Mutating a nanobody against a bacterial DUF985 domain-containing protein

The target was a bacterial DUF985 domain-containing protein, with this sequence: MPGTAERLGLEPHPEGGSFRRTWTAPAADDGRPRATAILFLLATGESSAWHTVDADELWLWHGPGRLRLQVGDDVVELGPEHVQALVPAGVRQRAEPVDGEVLVSCVVSPGFEWAGFTLDGPPA

The starting nanobody, numbered sequentially and not by an antibody scheme, was: AVQLQASGGGFVQPGGSLRLSCAASGFTFSRYLMGWFRQAPGKEREFVSAISPNSDFSYYADSVKGRFTISRDNSKNTVYLQMNSLRAEDTATYYCAAPRSGPQGDFDFDYWGQGTQVTVSS

This is the structural model for those sequences.
């Protein structure tokens, strides 16, 4: 059987893991899409490196594993009991699987732009 | 209109260096991923390197990693490719490229400009 990334047509992401952009909403008056969405996969041993996005980012859990998400100084675990979490614009975030591969959707509003994405090192 | 103009190519001996420049206009350069591609005669264009809008990350093809360095100067709307330790197999026309999808474009580098020829021979 092909792996999850291959079955879903996912490509490596600069933060780690694999992704595919699945939706770009129509642009607002300023030319920026109102929202964007991706599928995002973290396999065992992968992580989403520390980063910031200049817009709000909603993580929506699909399983099968659970996900540990750091939102600034806070830690949230996504799974069957807690299926989504919001990372506010500019807040540093990082993620890793807890018990096997985990698929999520990430919705960014206003829509994601690479100019608003910053790969950061770990907190000092 | 989108315009991308690569320059800085030339003839160089193996082991030599060249620095390519690509001037961009017709779009908000500082919001876009930028890339370099090359095409040798009789071959398909191949990816060489890419850089994020704020230079936070760069990608390199395995064949050039450690020898080539991509950089950009957003104040000059220019992307660069520093090519060191050049080899005969680096001989190609080099093109800079931008994503068709705009600032949200991932790695769909569909806009190409005029290329610049790099020839590495003893």
């Amino acid at each position: 059987m092909p792996g999850t990334a291959e079955r879903l047509g996912l490509e490596p992401h600069p933060e780690g893991g694999s992704f595919r952009r699945t939706w770009t909403a129509p642009a607002a008056d300023d030319g920026r899409p109102r929202a964007t969405a991706i599928l995002f996969l973290l396999a065992t041993g992968e992580s989403s490196a520390w980063h910031t996005v200049d817009a709000d980012e909603l993580w929506l859990w699909h399983g099968p594993g659970r996900l540990r998400l750091q939102v600034g100084d806070d830690v949230v675990e996504l799974g069957p009991e807690h299926v989504q979490a919001l990372v506010p614009a500019g807040v540093r975030q990082r993620a890793e699987p807890v018990d096997g591969e985990v698929l999520v959707s990430c919705v960014v509003s206003p829509g994601f732009e690479w100019a608003g994405f910053t790969l950061d090192g770990p907190p000092a | 209109a989108v315009q991308l103009q690569a320059s800085g190519g030339g003839f160089v001996q193996p082991g030599g260096s060249l620095r390519l420049s690509c001037a961009a206009s017709g779009f908000t350069f500082s919001r876009y991923l930028m890339g370099w591609f090359r095409q040798a005669p009789g071959k398909e264009r191949e990816f060489v390197s890419a850089i994020s809008p704020n230079s936070d990350f760069s990608y390199y093809a395995d064949s050039v990693k450690g020898r080539f360095t991509i950089s950009r100067d957003n104040s000059k709307n220019t992307v660069y490719l520093q090519m060191n330790s050049l080899r005969a197999e680096d001989t190609a026309t080099y093109y800079c490229a931008a994503p068709r999808s705009g600032p949200q474009g991932d790695f769909d580098f569909d806009y190409w400009g005029q290329g610049t020829q790099v020839t590495v021979s003893s």

All structures and binding effects here were computed, not measured, and may be mistaken.

Round 1 tried L33I in the nanobody's CDR1, and predicted binding was weaker. Leu33 had rested against the target's Trp114, whereas the isoleucine variant could not be placed reliably on the target. The two side chains are equal in size, but isoleucine branches closer to the backbone, so shape may have mattered here. The starting design remained the template.

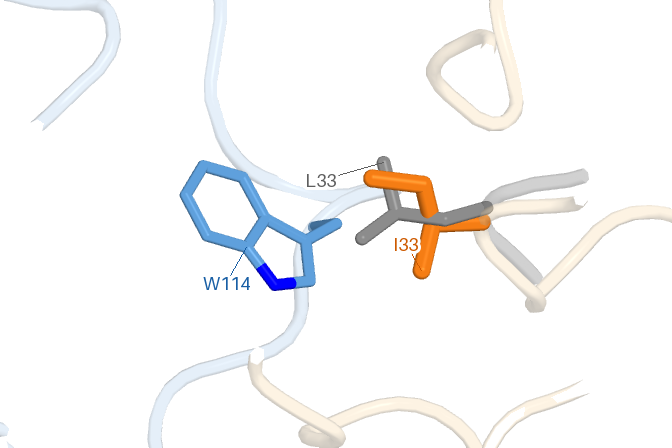
L33I beside target Trp114, with the old side chain in gray, the new one in orange and target residues in blue. Only one of the repeated predictions is pictured each time, with dashes for its possible hydrogen bonds; the description keeps to bonds found in a majority of the models.

Round 2 made S55A in CDR2, which lowered predicted affinity. Ser55 had no consistent contact with the target, yet with alanine there the model found no convincing binding arrangement. The hydroxyl may have helped shape the loop, though the contacts did not explain the loss. Serine stayed.

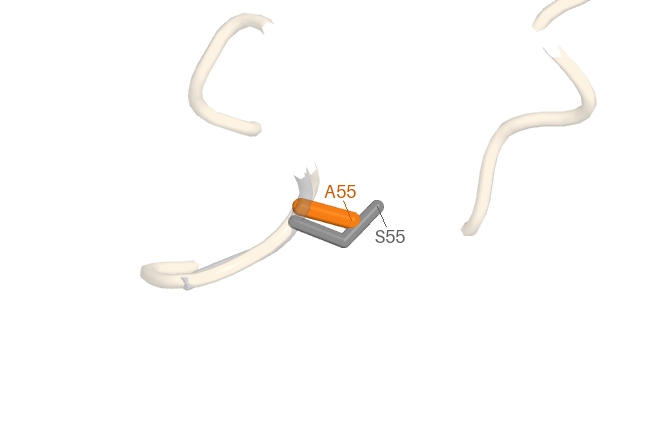
S55A, with the variant laid onto the earlier design's pose and no target residue close enough to draw.

In round 3, the CDR1 mutation S30L improved the modelled interface. Serine had only grazed the target's Ala115, and leucine did the same. A larger nonpolar side chain might have suited this edge of the site, but no new contact accounted for the gain. S30L was carried into the template.

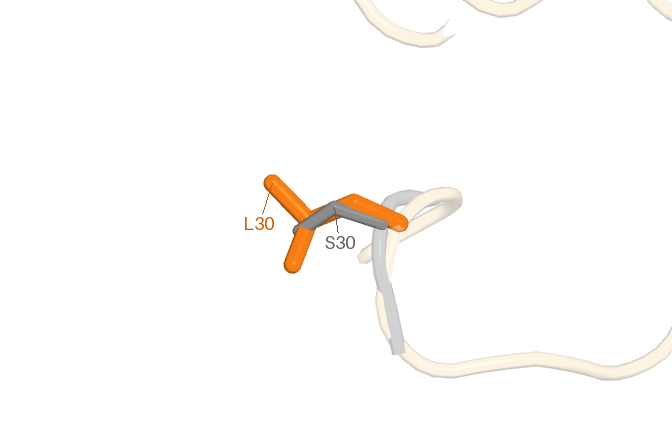
S30L, with no target residue near enough to be shown.

Round 4 introduced P99D in CDR3, and predicted binding was stronger. Pro99 had made no lasting contact, while Asp99 formed a hydrogen bond to the target's Trp114. A carboxylate can accept a hydrogen bond from an NH group, which proline's side chain cannot do, and removing the proline ring also frees the backbone.

The nanobody shifted on the target as well. Its Arg31 settled against target Ala115, and its Arg100 gained both packing and a salt bridge with target Glu113. In exchange, nanobody Asp56 stopped packing against target Thr118, and nanobody Pro103 gave up its contact with target Glu113 and its backbone hydrogen bond with Trp114. The benefit probably reflected this whole rearrangement along with the new bond. The template now held S30L and P99D.

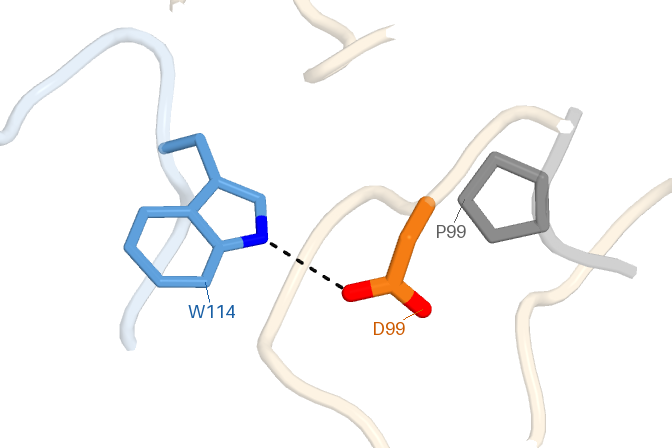
P99D shown with the target's Trp114.

Round 5 tested D106L in CDR3 and left predicted affinity about the same. In the shifted complex, Asp106 made a backbone hydrogen bond to the target's Glu11, but also brought two negative charges close together. Leucine removed that repulsion and made no regular contact of its own. Nanobody Phe107 lost its hold on Glu11 too, and nanobody Pro103 lost a backbone bond with target Arg21. The relief and the losses may have cancelled, and the template was unchanged.

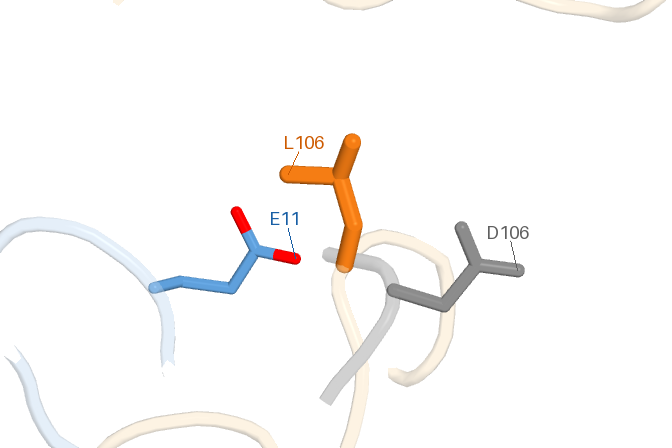
D106L shown with the target's Glu11.

With S101R in CDR3, round 6 made little difference to predicted binding. Ser101 had hydrogen-bonded to the backbone of target Phe112. Arginine instead lay against the target's Pro33, Phe112 and Glu113, forming a salt bridge with the glutamate. The cost of restraining a long, charged side chain and stripping water from it may have used up what those contacts offered. The mutation was not kept.

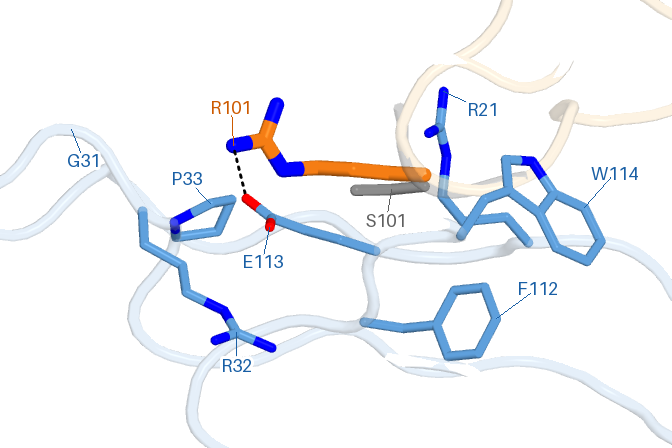
S101R among target residues including Pro33, Phe112 and Glu113.

Round 7 returned to CDR1 with L33G, and the modelled interface deteriorated sharply. Glycine removed the side chain that had met target Trp114, and no dependable placement of the nanobody emerged. Losing that nonpolar surface, perhaps together with a looser backbone, would explain why this cost more than isoleucine had. Leu33 was retained.

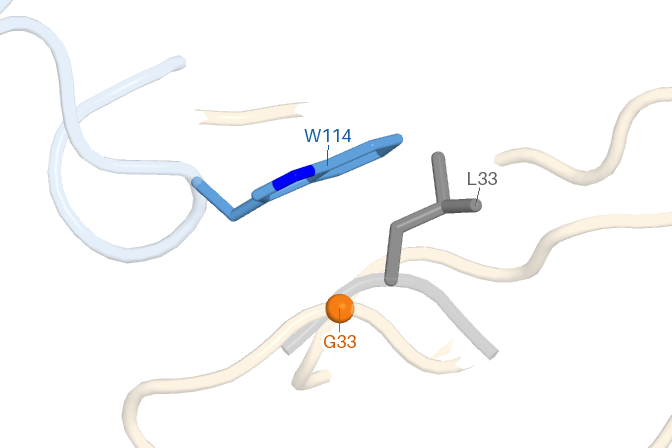
L33G next to target Trp114.

Round 8 tried D99W in CDR3, giving lower predicted affinity. The aspartate's hydrogen bond to target Trp114 disappeared, and the new tryptophan only brushed that residue despite its size. Nanobody Gly102 picked up a backbone bond to Trp114, but it and Pro103 lost their backbone bonds to target Arg21, and nanobody Asp106 lost its bond to target Glu11. A large ring apparently could not replace the polar contact that helped position this loop, so Asp99 stayed.

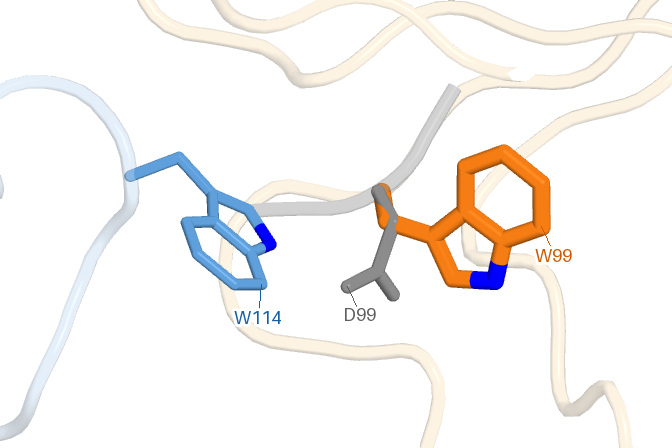
D99W with target Trp114.

Round 9 made D99T at the same position, and predicted binding was again weaker. Threonine, although small and polar, had only marginal contact with target Trp114. Nanobody Gly102 once more traded its bond to target Arg21 for one to Trp114, while Pro103 and Gln104 in the same loop lost their interactions with Arg21. Two very different replacements had caused similar changes, suggesting that the missing carboxylate mattered more than bulk. The template kept its aspartate.

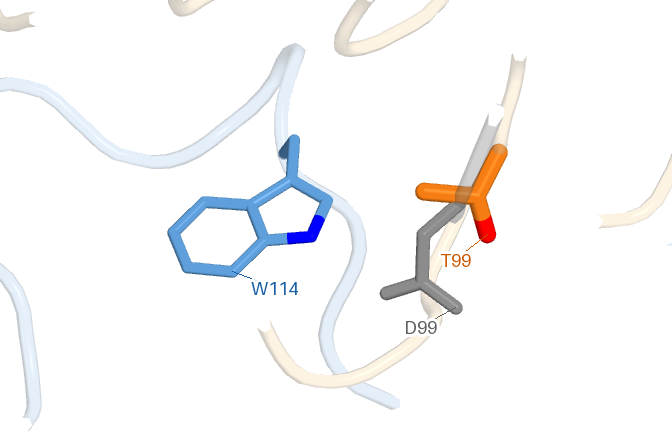
D99T with target Trp114.

In round 10, G105P in CDR3 left the modelled interface about as good as before. Gly105 had lightly touched the target's Glu11 and Arg20. Proline packed against Arg20, but the backbone hydrogen bond between nanobody Pro103 and target Arg21 was lost. This looked like an even trade, and it was not carried forward.

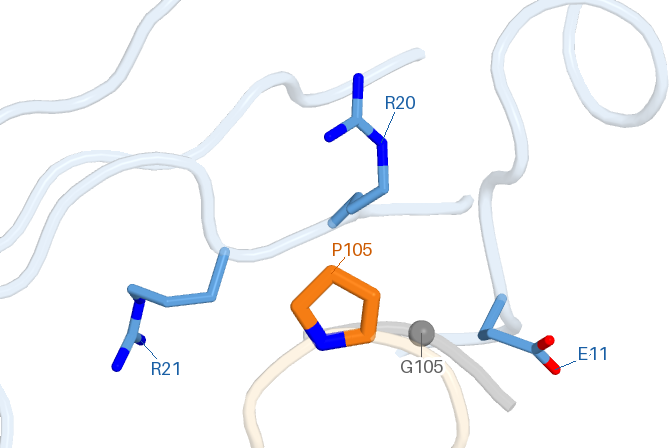
G105P near the target's Glu11, Arg20 and Arg21.

Round 11 put P53F into CDR2, and predicted affinity was much lower. Proline had sat against target Trp114 and Ala115, and phenylalanine touched the same residues, so the contacts alone did not explain the drop. Possibly the compact proline fitted this spot and set the turn of the loop in a way that a bulky aromatic could not. Pro53 remained.

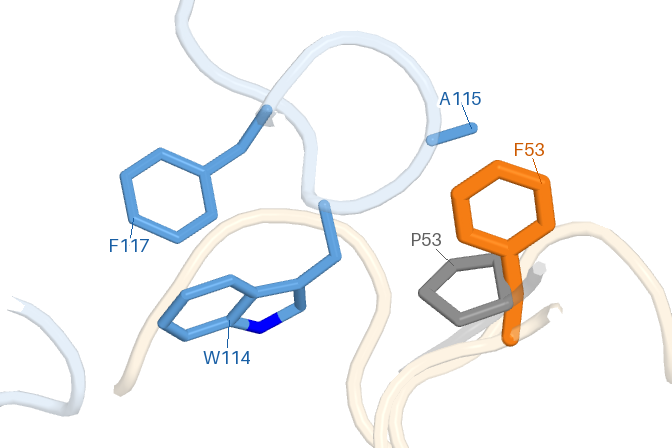
P53F beside target Trp114, Ala115 and Phe117.

Round 12 tested S101G in CDR3, with predicted binding essentially unchanged. The serine's hydrogen bond to the backbone of target Phe112 gave way to a bond from the glycine backbone to target Arg21, and nanobody Gln104 gained a hydrogen bond to target Thr24. The hydroxyl therefore seemed dispensable, perhaps because the loop could find other polar partners. The template stayed as it was.

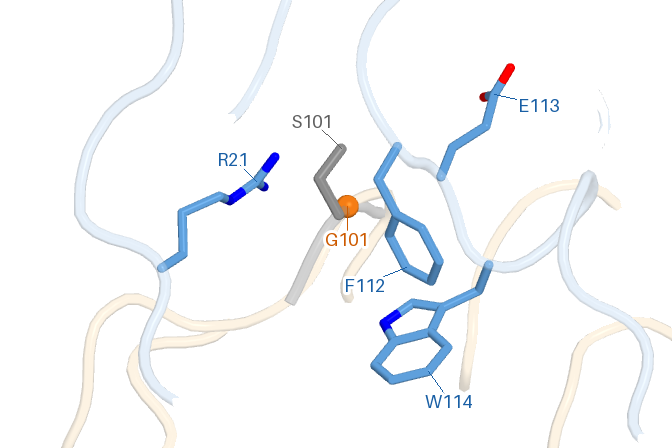
S101G with the target's Arg21, Phe112, Glu113 and Trp114.

Round 13 moved one residue along to G102E, and the modelled interface deteriorated. Glutamate kept the backbone bond to target Arg21, added a hydrogen bond to target His13, and pressed against the target's Phe19, Ile38, Phe112 and Trp114. Nanobody Ser101 also gained bonds to Arg21 and Trp114. However, the glutamate's new surroundings were largely hydrophobic, and burying a charge there probably cost more than the extra contacts repaid. Glycine was kept.

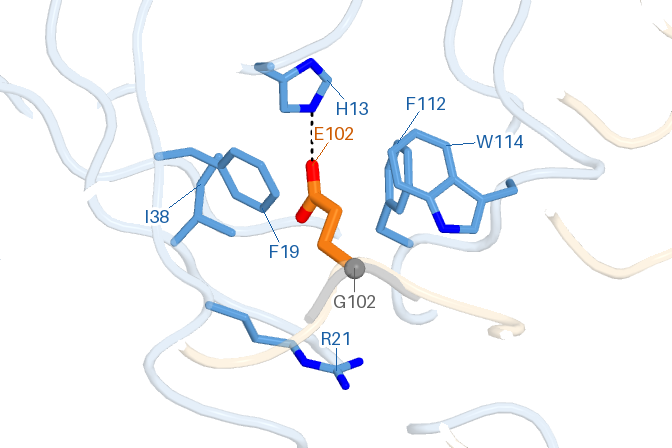
G102E among target His13, Phe19, Arg21, Ile38, Phe112 and Trp114.

Round 14 tried G102W, which made predicted binding far weaker. Where glycine had bonded through its backbone to target Arg21, the tryptophan variant had no well-defined bound position. Hydrophobic character alone was evidently not enough. Taken with the glutamate result, this suggested that space was limited or that the loop needed a backbone conformation easiest for glycine. Gly102 stayed in the template.

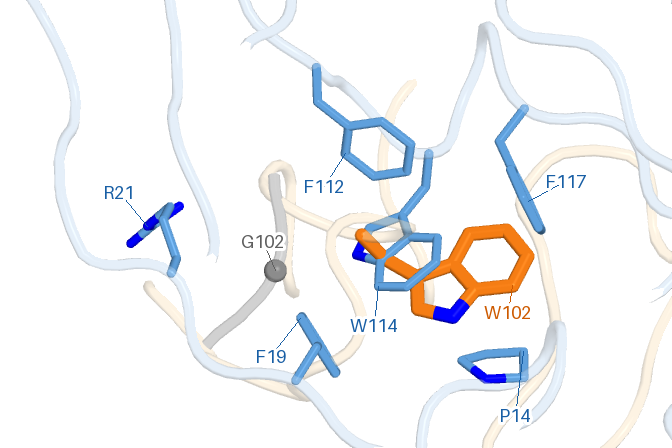
G102W laid onto the earlier design's pose, with target residues including Phe19, Arg21, Phe112 and Trp114.

In round 15, the CDR1 mutation L33K lowered predicted affinity. Lysine still lay against target Trp114, as leucine had, but nanobody Phe57 lost its own packing on that tryptophan. Lysine's hydrocarbon stem can partly mimic leucine, though it is unbranched and ends in a charge. Alongside isoleucine and glycine, it pointed to a need for leucine's particular nonpolar shape, and the mutation was dropped.

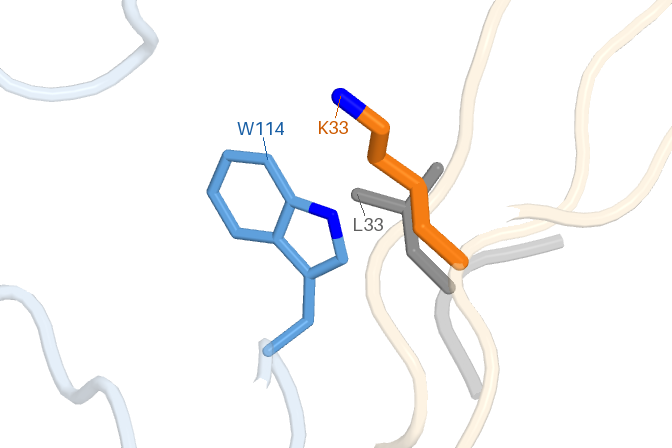
L33K beside target Trp114.

Round 16 made D56L in CDR2, and predicted binding weakened. Asp56 had skimmed the target's Phe117, Thr118 and Leu119, while leucine made only faint contact with Thr118. Such light contacts explained little, although a position left largely in water would plausibly favor aspartate over a greasy side chain. Asp56 was retained.

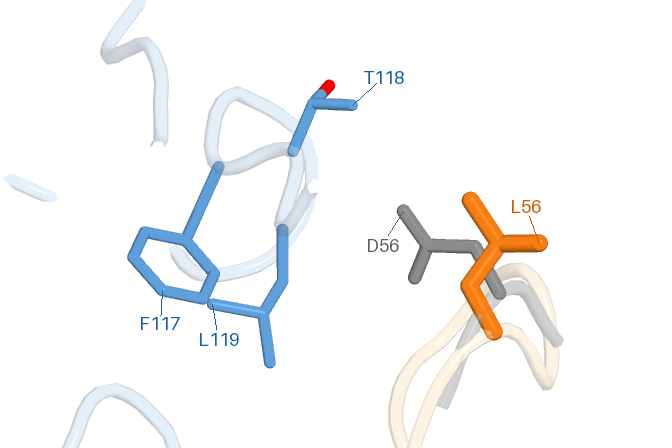
D56L near target Phe117, Thr118 and Leu119.

Round 17 introduced S101M in CDR3, and predicted affinity was higher. In place of serine's hydrogen bond to the Phe112 backbone, methionine nestled against the target's Arg21, Thr24, Pro33, Phe112 and Glu113. Nanobody Arg100 lost its packing against Glu113 but kept the salt bridge. Methionine is flexible and uncharged, so it can fit against rings and the carbon portions of polar side chains alike. That may be why it helped: serine and glycine were too small to fill this patch, and arginine brought a positive charge near the target's Arg21. S101M joined the template.

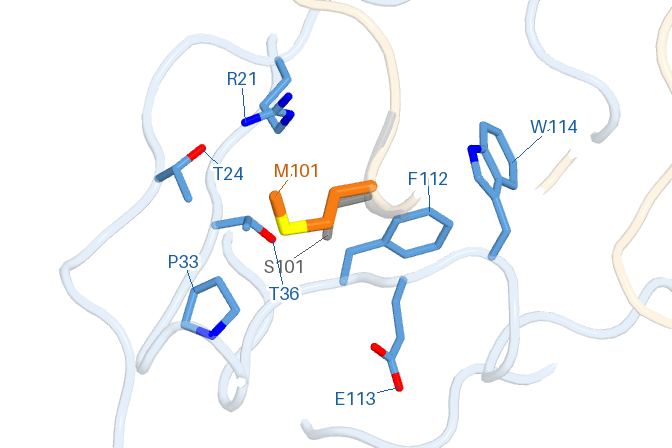
S101M among target residues including Arg21, Thr24, Pro33, Phe112 and Glu113.

Round 18 tested F107I in CDR3, and the modelled interface deteriorated markedly. Phe107 had both leaned on target Glu11 and bonded to it through the backbone, whereas isoleucine had no sustained contact. The losses spread along the loop: Asp106 lost its bond to target Glu11, Arg100 its bond to the backbone of target Gly31, and Met101 its packing against target Phe112. The aromatic ring may thus have supported the shape of CDR3 as a whole. Phe107 stayed.

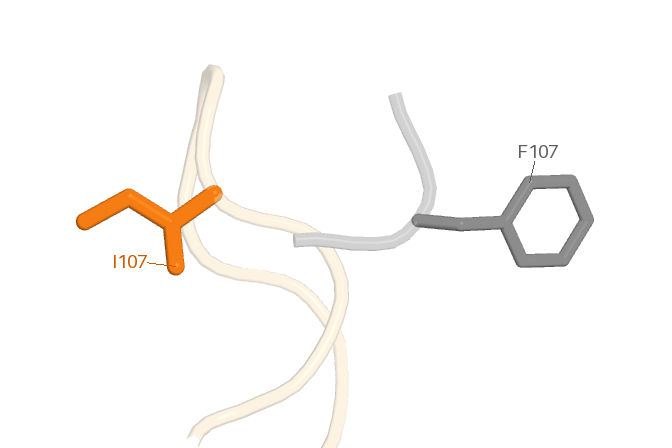
F107I, with the old binder laid onto the new pose and no target residue close enough to draw.

The best design overall was the template from round 17, carrying S30L, P99D and S101M. Its predicted binding was far stronger than that of the starting nanobody, and its interface was modelled with confidence. Its sequence was: AVQLQASGGGFVQPGGSLRLSCAASGFTFLRYLMGWFRQAPGKEREFVSAISPNSDFSYYADSVKGRFTISRDNSKNTVYLQMNSLRAEDTATYYCAADRMGPQGDFDFDYWGQGTQVTVSS

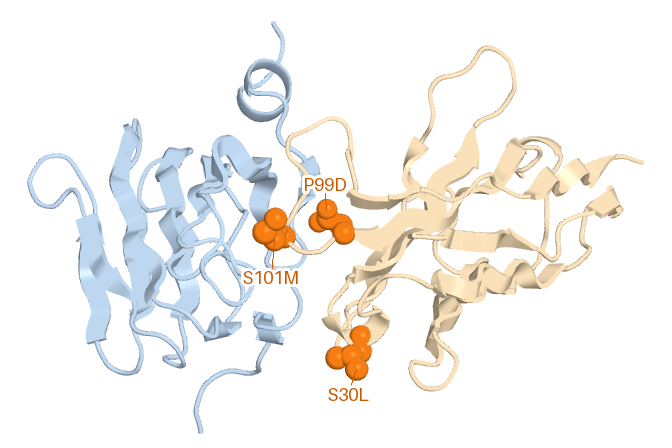
The whole final complex, with the target in pale blue, the nanobody in pale orange and the side chains that differ from the start as orange spheres.

The predictions favored a binder that surrounded the target's Trp114 with well-fitted nonpolar side chains, namely Leu33, Pro53 and Phe57, and offered it a hydrogen bond from Asp99. Phe57 also reached the target's Pro14, Phe117 and Leu119, with nanobody Tyr59 joining it on Pro14. The binder's positively charged Arg31 and Arg100 paired with target Glu113, and a flexible, uncharged Met101 covered the patch around target Pro33 and Phe112. Further along CDR3, the backbones of Gly102 and Pro103 held target Arg21, while those of Asp106 and the aromatic Phe107 held target Glu11. Leucine was preferred to serine at binder position 30, for no clear structural reason.

The changes to avoid in the binder, by these predictions, were above all removing the side chain at 33, putting large aromatics at 53 or 102, and swapping the ring at 107 for isoleucine. They also disfavored isoleucine or lysine at 33, glutamate at 102, replacing Asp99, and nonpolar substitutes for Ser55 or Asp56. Extra contacts alone did not raise predicted affinity, and seemed to help only when the side chain's size and charge suited its surroundings.